Designing a nanobody against a bacterial SRPBCC domain-containing protein

Target sequence: MKVVEVRRTIDAPPGKVWAILTDAKALQSSRLGITRIEGDIAPGSRFKLWAEVSPDRAFSLRVAECEANRHMVWEGGMPLGLFTGRRHYHLTPAGGGTELHIREEFTGLLSGLIWKSMPDLNPAFNQMADGVKRLAEGGRVEP

Starting nanobody, numbered sequentially along the chain: QVQLVESGGGLVQPGRSLRLSCAASGYTIRNSPIAWYRQAPGKQRELVASILTESLTVYADSVKGRFTISRDNGKNTVYLQMNSLKPEDTAVYYCNVDTFQYWGQGTQVTVSS

Structure prediction before any mutation:
């Protein structure tokens, strides 16, 4: 099993972070490493996502688990147990803010081969986490 | 509505070649993952070949060096060139586009004397 993960402390309540993570329009327009989303990010829904690292290829994803303001899983890959990516979003209240934990697990018969062919995902994960933090905290300071 | 229509199967002698085609309509295959799967009688469906990304093409060990997956974006068609066919390649072959999403109905390939 291969794993990529990132954590951020966000000075905003979990509900605000959750609203960003489930808002396809916000995710597409905010320099999070996501260029396009087709479909809704809602319990049990399927959607397509395009990333900056592979702008011409859609990733077909499912919202496999969804507990509002706490936890969501995006699941994708190949059928027949060949390859599965599961991206967990965990929101934990921390004072008046939120600890965001994004963790993706890669499993399946081809996971080792596919992992070796993938670019380093840490920059993309940091980019997304930083962007979610920025949006949740209200954006830039006034000039 | 998306449809995938496979063709090119048939009965051939061992050592011969076949080229399978999969014409897509209602969906543009450009830059999508494409794959061929097969299912022999009494067996589980298995991956034969897939183009997952521009830099990652995978083949089942049993077909490496003999089969080649490709696409023609202009014709919106996926191909499987099958050379040096063996009796164990006998199966129904299924085209797949966009990983889980779209499957063809299958085309029979029979390799027998």

All structures and binding outcomes here are computed predictions, and none comes from an experiment.

1. What does L52I do to a CDR2 residue that rests on the target's Met78 and Ile114 and makes a backbone hydrogen bond to its Arg57? Computed binding goes up, and this becomes the working design. Ile52 keeps both hydrophobic partners, though the hydrogen bond drops out of this model. Branching nearer the backbone may fit the greasy patch more snugly.

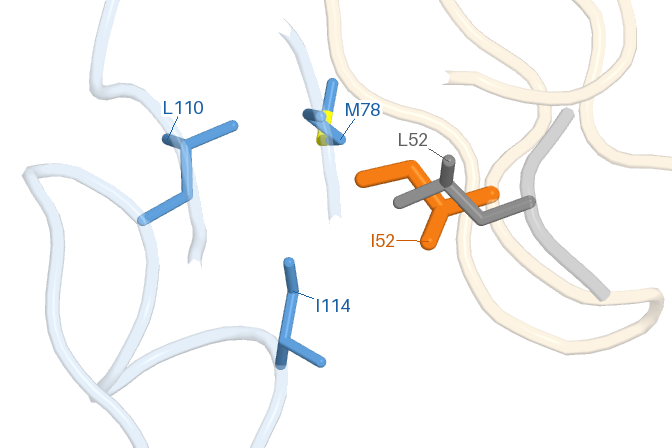
L52I beside target Met78, Leu110 and Ile114, with the old side chain gray, the new one orange and target residues blue. Dashes in these pictures mark polar contacts in a single prediction; a bond that most other predictions lack is treated as absent in the text.

2. Can methionine, through L56M, stand in for the CDR2 leucine lying against the target's helical Leu113, Ile114 and Ser117? The variant is predicted to bind far worse and is dropped. Met56 reaches only Ile114, which suggests that the helix needs leucine's forked shape as well as its hydrophobicity.

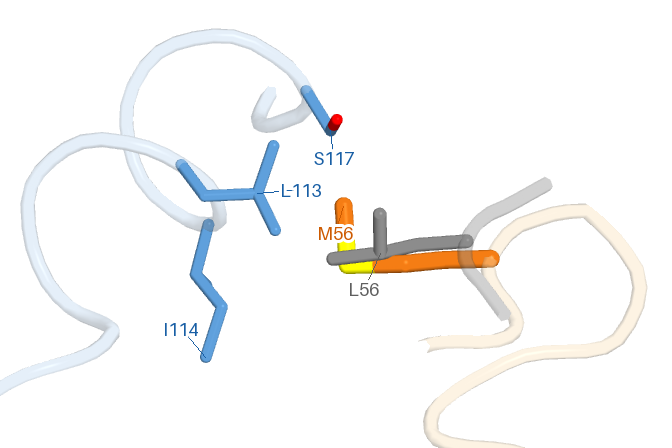
L56M with target Leu113, Ile114 and Ser117.

3. What follows from Q101Y, where the CDR3 glutamine only grazes the target's Lys48 and Ser60? Predicted binding is about the same, so glutamine stays. The tyrosine settles against target Arg46, but an added contact need not bring a gain.

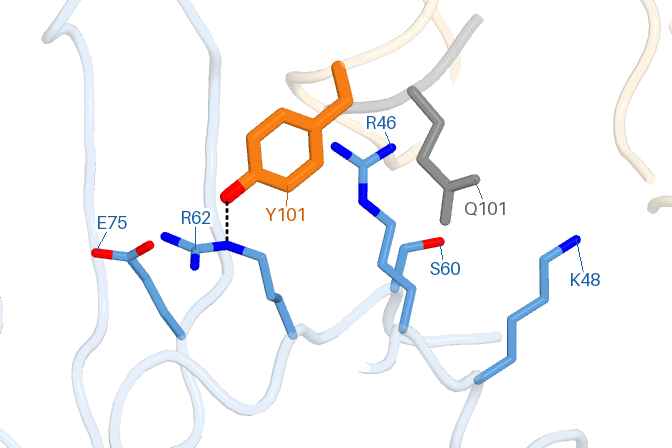
Q101Y among target Arg46, Lys48, Ser60, Arg62 and Glu75.

4. How does CDR3 take D98G/F100Y? Its Asp98 forms a salt bridge with target Lys48 and a hydrogen bond with Ser60, while its Phe100 leans on target Arg46. The pair underperforms in silico and is discarded. Gly98 holds no lasting contact, Tyr100 merely brushes the target, and the binder's Leu56 leaves target Ser117. Losing the charge pair is a plausible cost, though either mutation could be responsible.

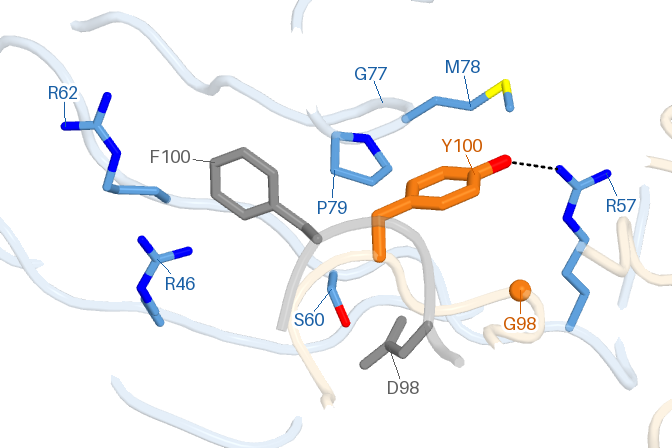
D98G/F100Y with target residues including Arg46, Ser60, Gly77 and Pro79.

5. Suppose S50F/I52G moves bulk within CDR2, where Ser50 skims the target's Met78 and Ile52 presses on its Met78 and Ile114? The predicted effect is strongly negative, and the working design stands. No reliable pose emerges. Glycine probably strips away useful packing, and phenylalanine may crowd the site.

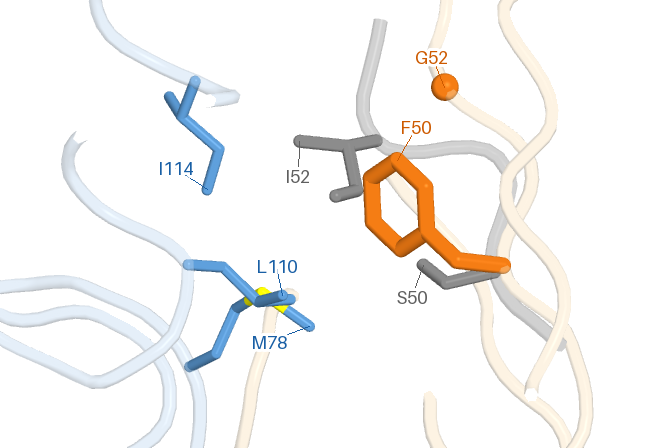
S50F/I52G laid onto the earlier pose, near target Met78, Leu110 and Ile114.

6. What about N31G/T57I/V58I? The binder's Asn31 lightly touches target Asp56 and Arg57, its Thr57 has no regular partner, and its Val58 just reaches target Leu110 and Leu113. Computed binding hardly moves, and none of the three is kept. Ile58 sits more fully on both leucines, Gly31 grazes Arg57, and Ile57 stays free. These positions may be peripheral here, or their effects may cancel.

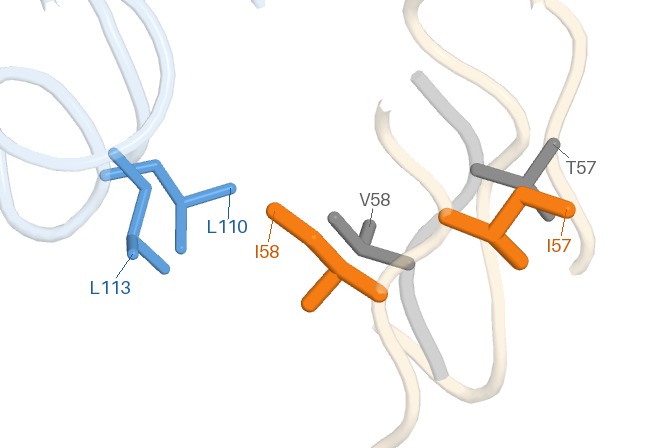
T57I and V58I with target Leu110 and Leu113.

7. How does T99R fare, replacing a CDR3 threonine that lies on target Gly77 and hydrogen-bonds to its backbone? The modelled interaction gets much weaker, so threonine remains. The variant cannot be placed with confidence. A long, charged side chain is probably hard to house so close to the target's backbone.

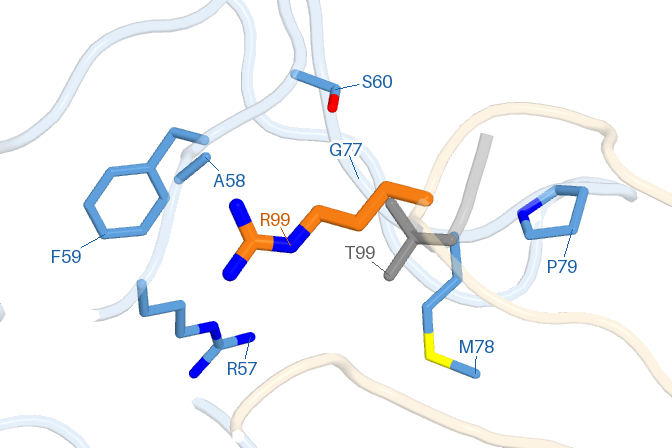
T99R between target residues 57 to 60 and Gly77, Met78 and Pro79.

8. Where does R30Y/L56V/D98E lead? The binder's Arg30 skims target Asp56, its Leu56 covers the target helix, and its Asp98 pairs with target Lys48 and Ser60. The trio underperforms badly in silico and is set aside, with no trustworthy pose. Valine shortens one contact residue and glutamate lengthens another, so retaining chemical character may not preserve fit, but the tyrosine could also contribute.

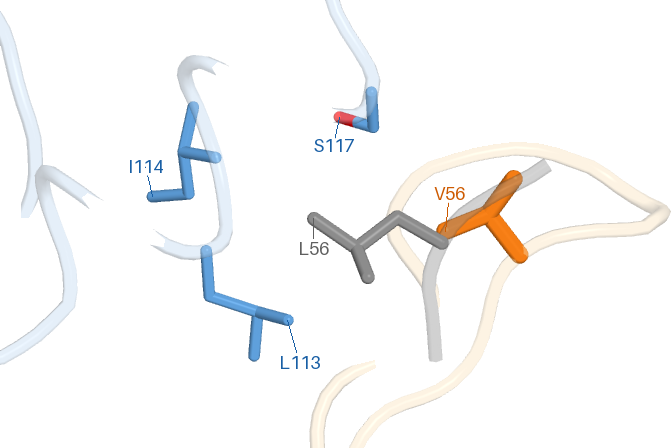
L56V laid onto the earlier pose, beside target Leu113, Ile114 and Ser117.

9. What happens when P33L replaces the CDR1 proline resting on target Arg57? The predicted effect is neutral, and proline stays. Leu33 meets target Met78 instead, and the binder's Tyr27 engages target Ala58. The binder's Asp98 gains a salt bridge to target Arg57 but loses its bond to Ser60, so gains and losses may balance.

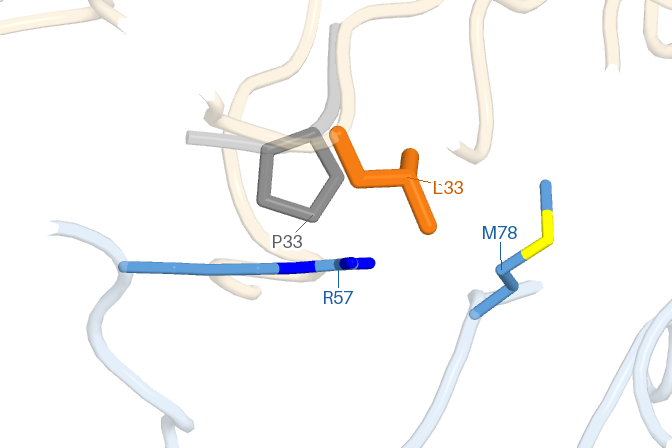
P33L with target Arg57 and Met78.

10. What comes of D98Q/T99V, which removes the charge facing target Lys48 and the hydroxyl beside target Gly77? Computed binding falls sharply, and the pair is rejected. With no dependable pose, one can only infer that this CDR3 arrangement relies on at least one of the two polar residues.

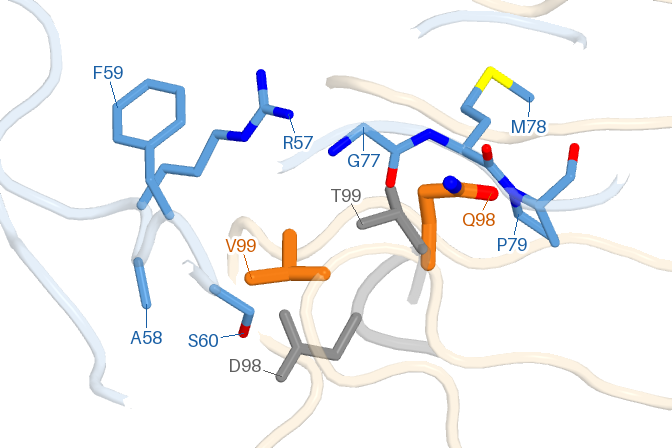
D98Q/T99V laid onto the earlier pose, near target residues including Ser60 and Gly77.

11. Does T53S matter, given that this CDR2 threonine has no consistent contact with the target? The variant outperforms the working design in silico and replaces it. Ser53 only brushes target Ser117, too little to explain the gain. Shedding a methyl group might let the loop settle more comfortably.

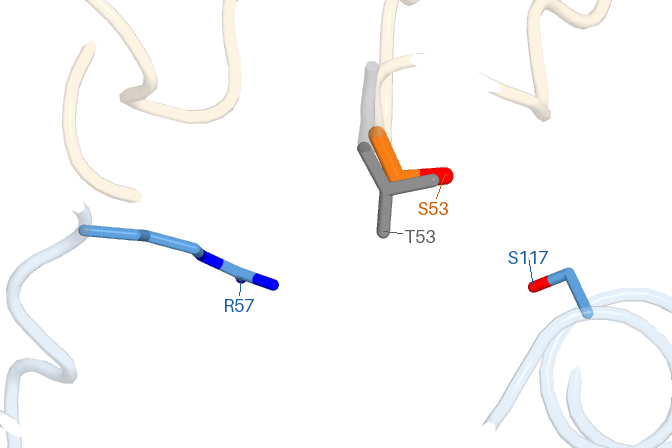
T53S with target Arg57 and Ser117.

12. How does P33Q/T99I play out, with the binder's Pro33 on target Arg57 and its Thr99 against target Gly77 and Met78? The modelled interaction gets weaker, and neither is adopted. Gln33 turns to Met78, while Ile99 keeps the packing but cannot supply threonine's hydroxyl bond. The salt bridge from the binder's Asp98 to target Lys48 also disappears.

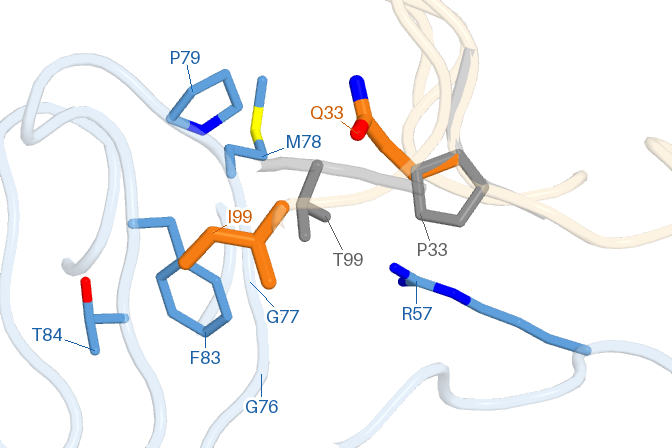
P33Q/T99I near target Arg57, Gly77 and Met78, with the old binder laid onto the new pose.

13. And P33Q alone, again replacing the proline on target Arg57? It is predicted to bind worse, so the working design is unchanged. Gln33 again lies on target Met78, and the binder's Asp98 loses both target Lys48 and Ser60. Glutamine therefore suffices to disturb CDR3 in this setting, and could account for the decline in round 12.

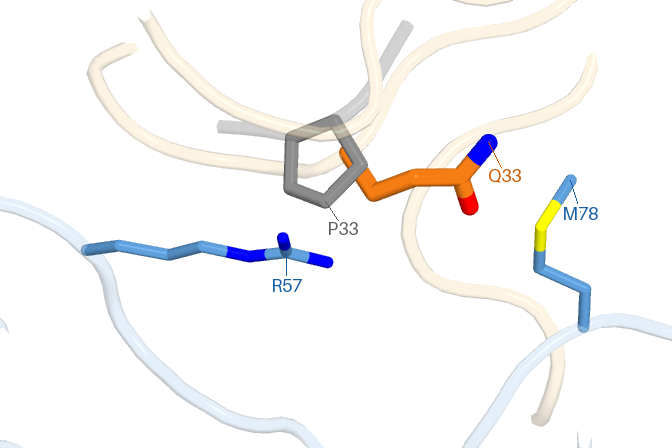
P33Q with target Arg57 and Met78.

14. What does L56Q make of the leucine's contact with target Leu113, Ile114 and Ser117? The predicted effect is large and negative, and leucine is retained. No credible pose is found. An amide likely suits this mostly hydrophobic surface poorly, and methionine has already suggested that shape matters too.

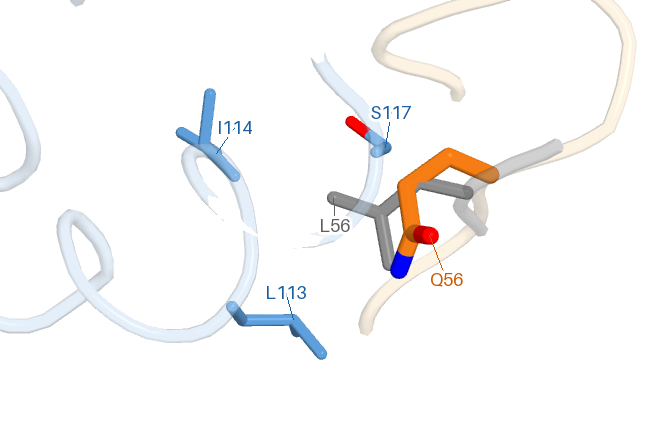
L56Q facing target Leu113, Ile114 and Ser117.

15. What if L56N/D98T alters both that helix contact and the aspartate bound to target Lys48 and Ser60? Computed binding goes down, and the variant is left behind. The pose shifts: Asn56 loses the helix, and Thr98 rests on Ser60 without a salt bridge. The binder's Ile52 and Val58 pick up target Leu113 and Leu110, respectively, apparently without making up the loss.

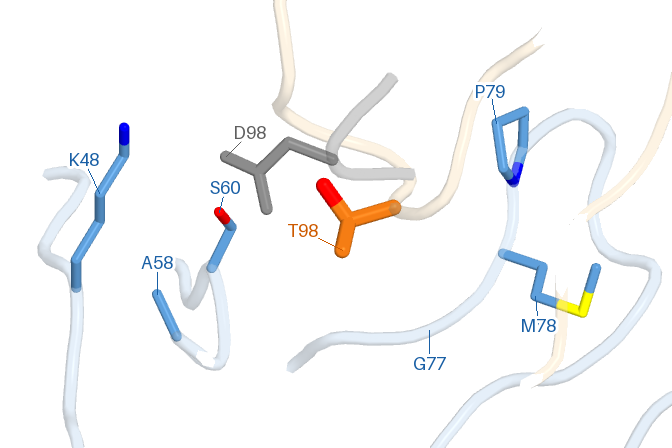
D98T with target residues including Lys48, Ala58 and Ser60.

16. How do CDR1 and CDR3 respond to N31D/P33Q/T99G? The binder's Asn31 lies on target Asp56 and Arg57, its Pro33 on Arg57, and its Thr99 on Gly77 and Met78. The modelled interaction gets stronger, and all three are carried forward. Asp31 hydrogen-bonds to target Trp50 and pairs backbone to backbone with Ala58, Gln33 meets Met78, and Gly99 barely reaches the target. The binder's Tyr27 and Thr28 now engage target Lys48, and Tyr27 bonds to Ser60, as Asp98 gives up its bonds to both. CDR1 seems to take over from CDR3, perhaps explaining why Gln33 is now tolerated, though no single mutation can be credited.

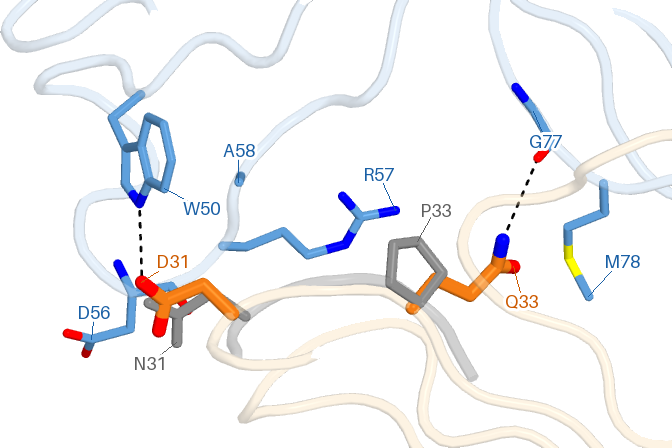
N31D and P33Q near target Trp50, Asp56, Ala58 and Met78, with the old binder laid onto the new pose.

17. What is the effect of E54P/F100L, where the binder's Glu54 sits against the like-charged target Asp56 and its Phe100 against target Arg46? The pair is predicted to bind better and is kept. Pro54 and Leu100 keep those same partners. Relief of charge repulsion is a likely contributor, although the binder's Asp31 now lies close to Asp56 and the leucine's share is unknown.

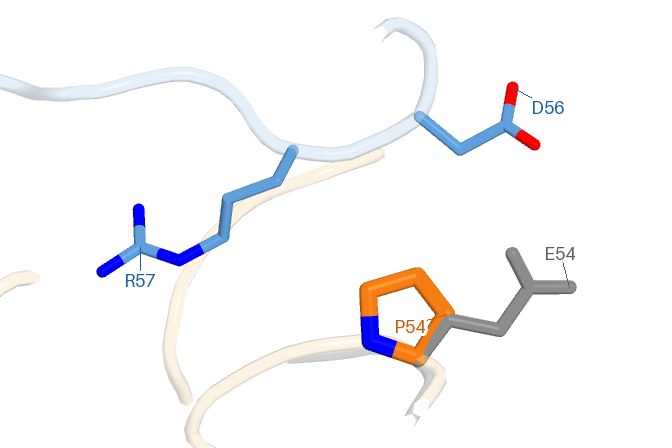
E54P with target Asp56 and Arg57.

The best design overall carries N31D/P33Q/L52I/T53S/E54P/T99G/F100L. It is predicted to bind far better than the starting nanobody, with a confidently modelled interface.

Final sequence: QVQLVESGGGLVQPGRSLRLSCAASGYTIRDSQIAWYRQAPGKQRELVASIISPSLTVYADSVKGRFTISRDNGKNTVYLQMNSLKPEDTAVYYCNVDGLQYWGQGTQVTVSS

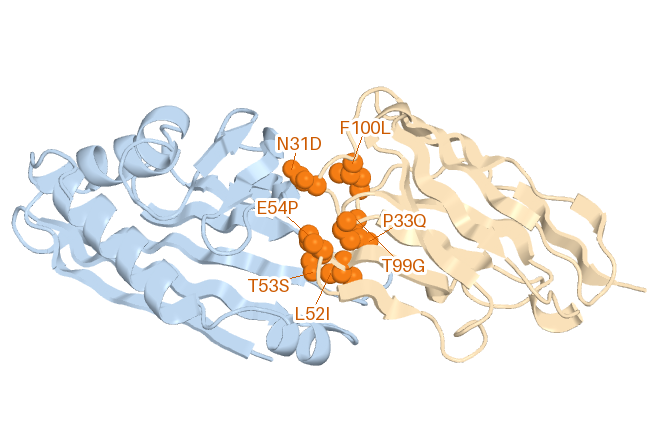
The final complex, with the target pale blue, the binder pale orange and side chains that differ from the start as orange spheres.

What, then, does this target want? The predictions favor branched hydrophobic side chains in CDR2: Ile52 against target Met78 and Ile114, and Leu56 against the helix at Leu113, Ile114 and Ser117. The binder's framework residues Tyr37, Arg45, Leu47 and Trp103 cover the target loop from Met78 to Leu82, though none of them was varied.

The target's Lys48, Trp50, Ala58 and Ser60 appear to want polar partners. The binder's Asp98 serves Lys48 and Ser60 at first, while in the final design CDR1 bonds to all four through Tyr27, Thr28, Asp31 and Ser32. The predictions also favor a small serine at binder position 53 and, as a pair, an uncharged Pro54 beside target Asp56 with Leu100 on target Arg46.

They argue against replacing the binder's Leu56, placing arginine at its position 99, or removing its Asp98 while nothing else holds target Lys48. Binder positions 33 and 99 are best judged together with their neighbors, since Gln33 lowers predicted binding alone yet belongs to a favored combination with Asp31 and Gly99.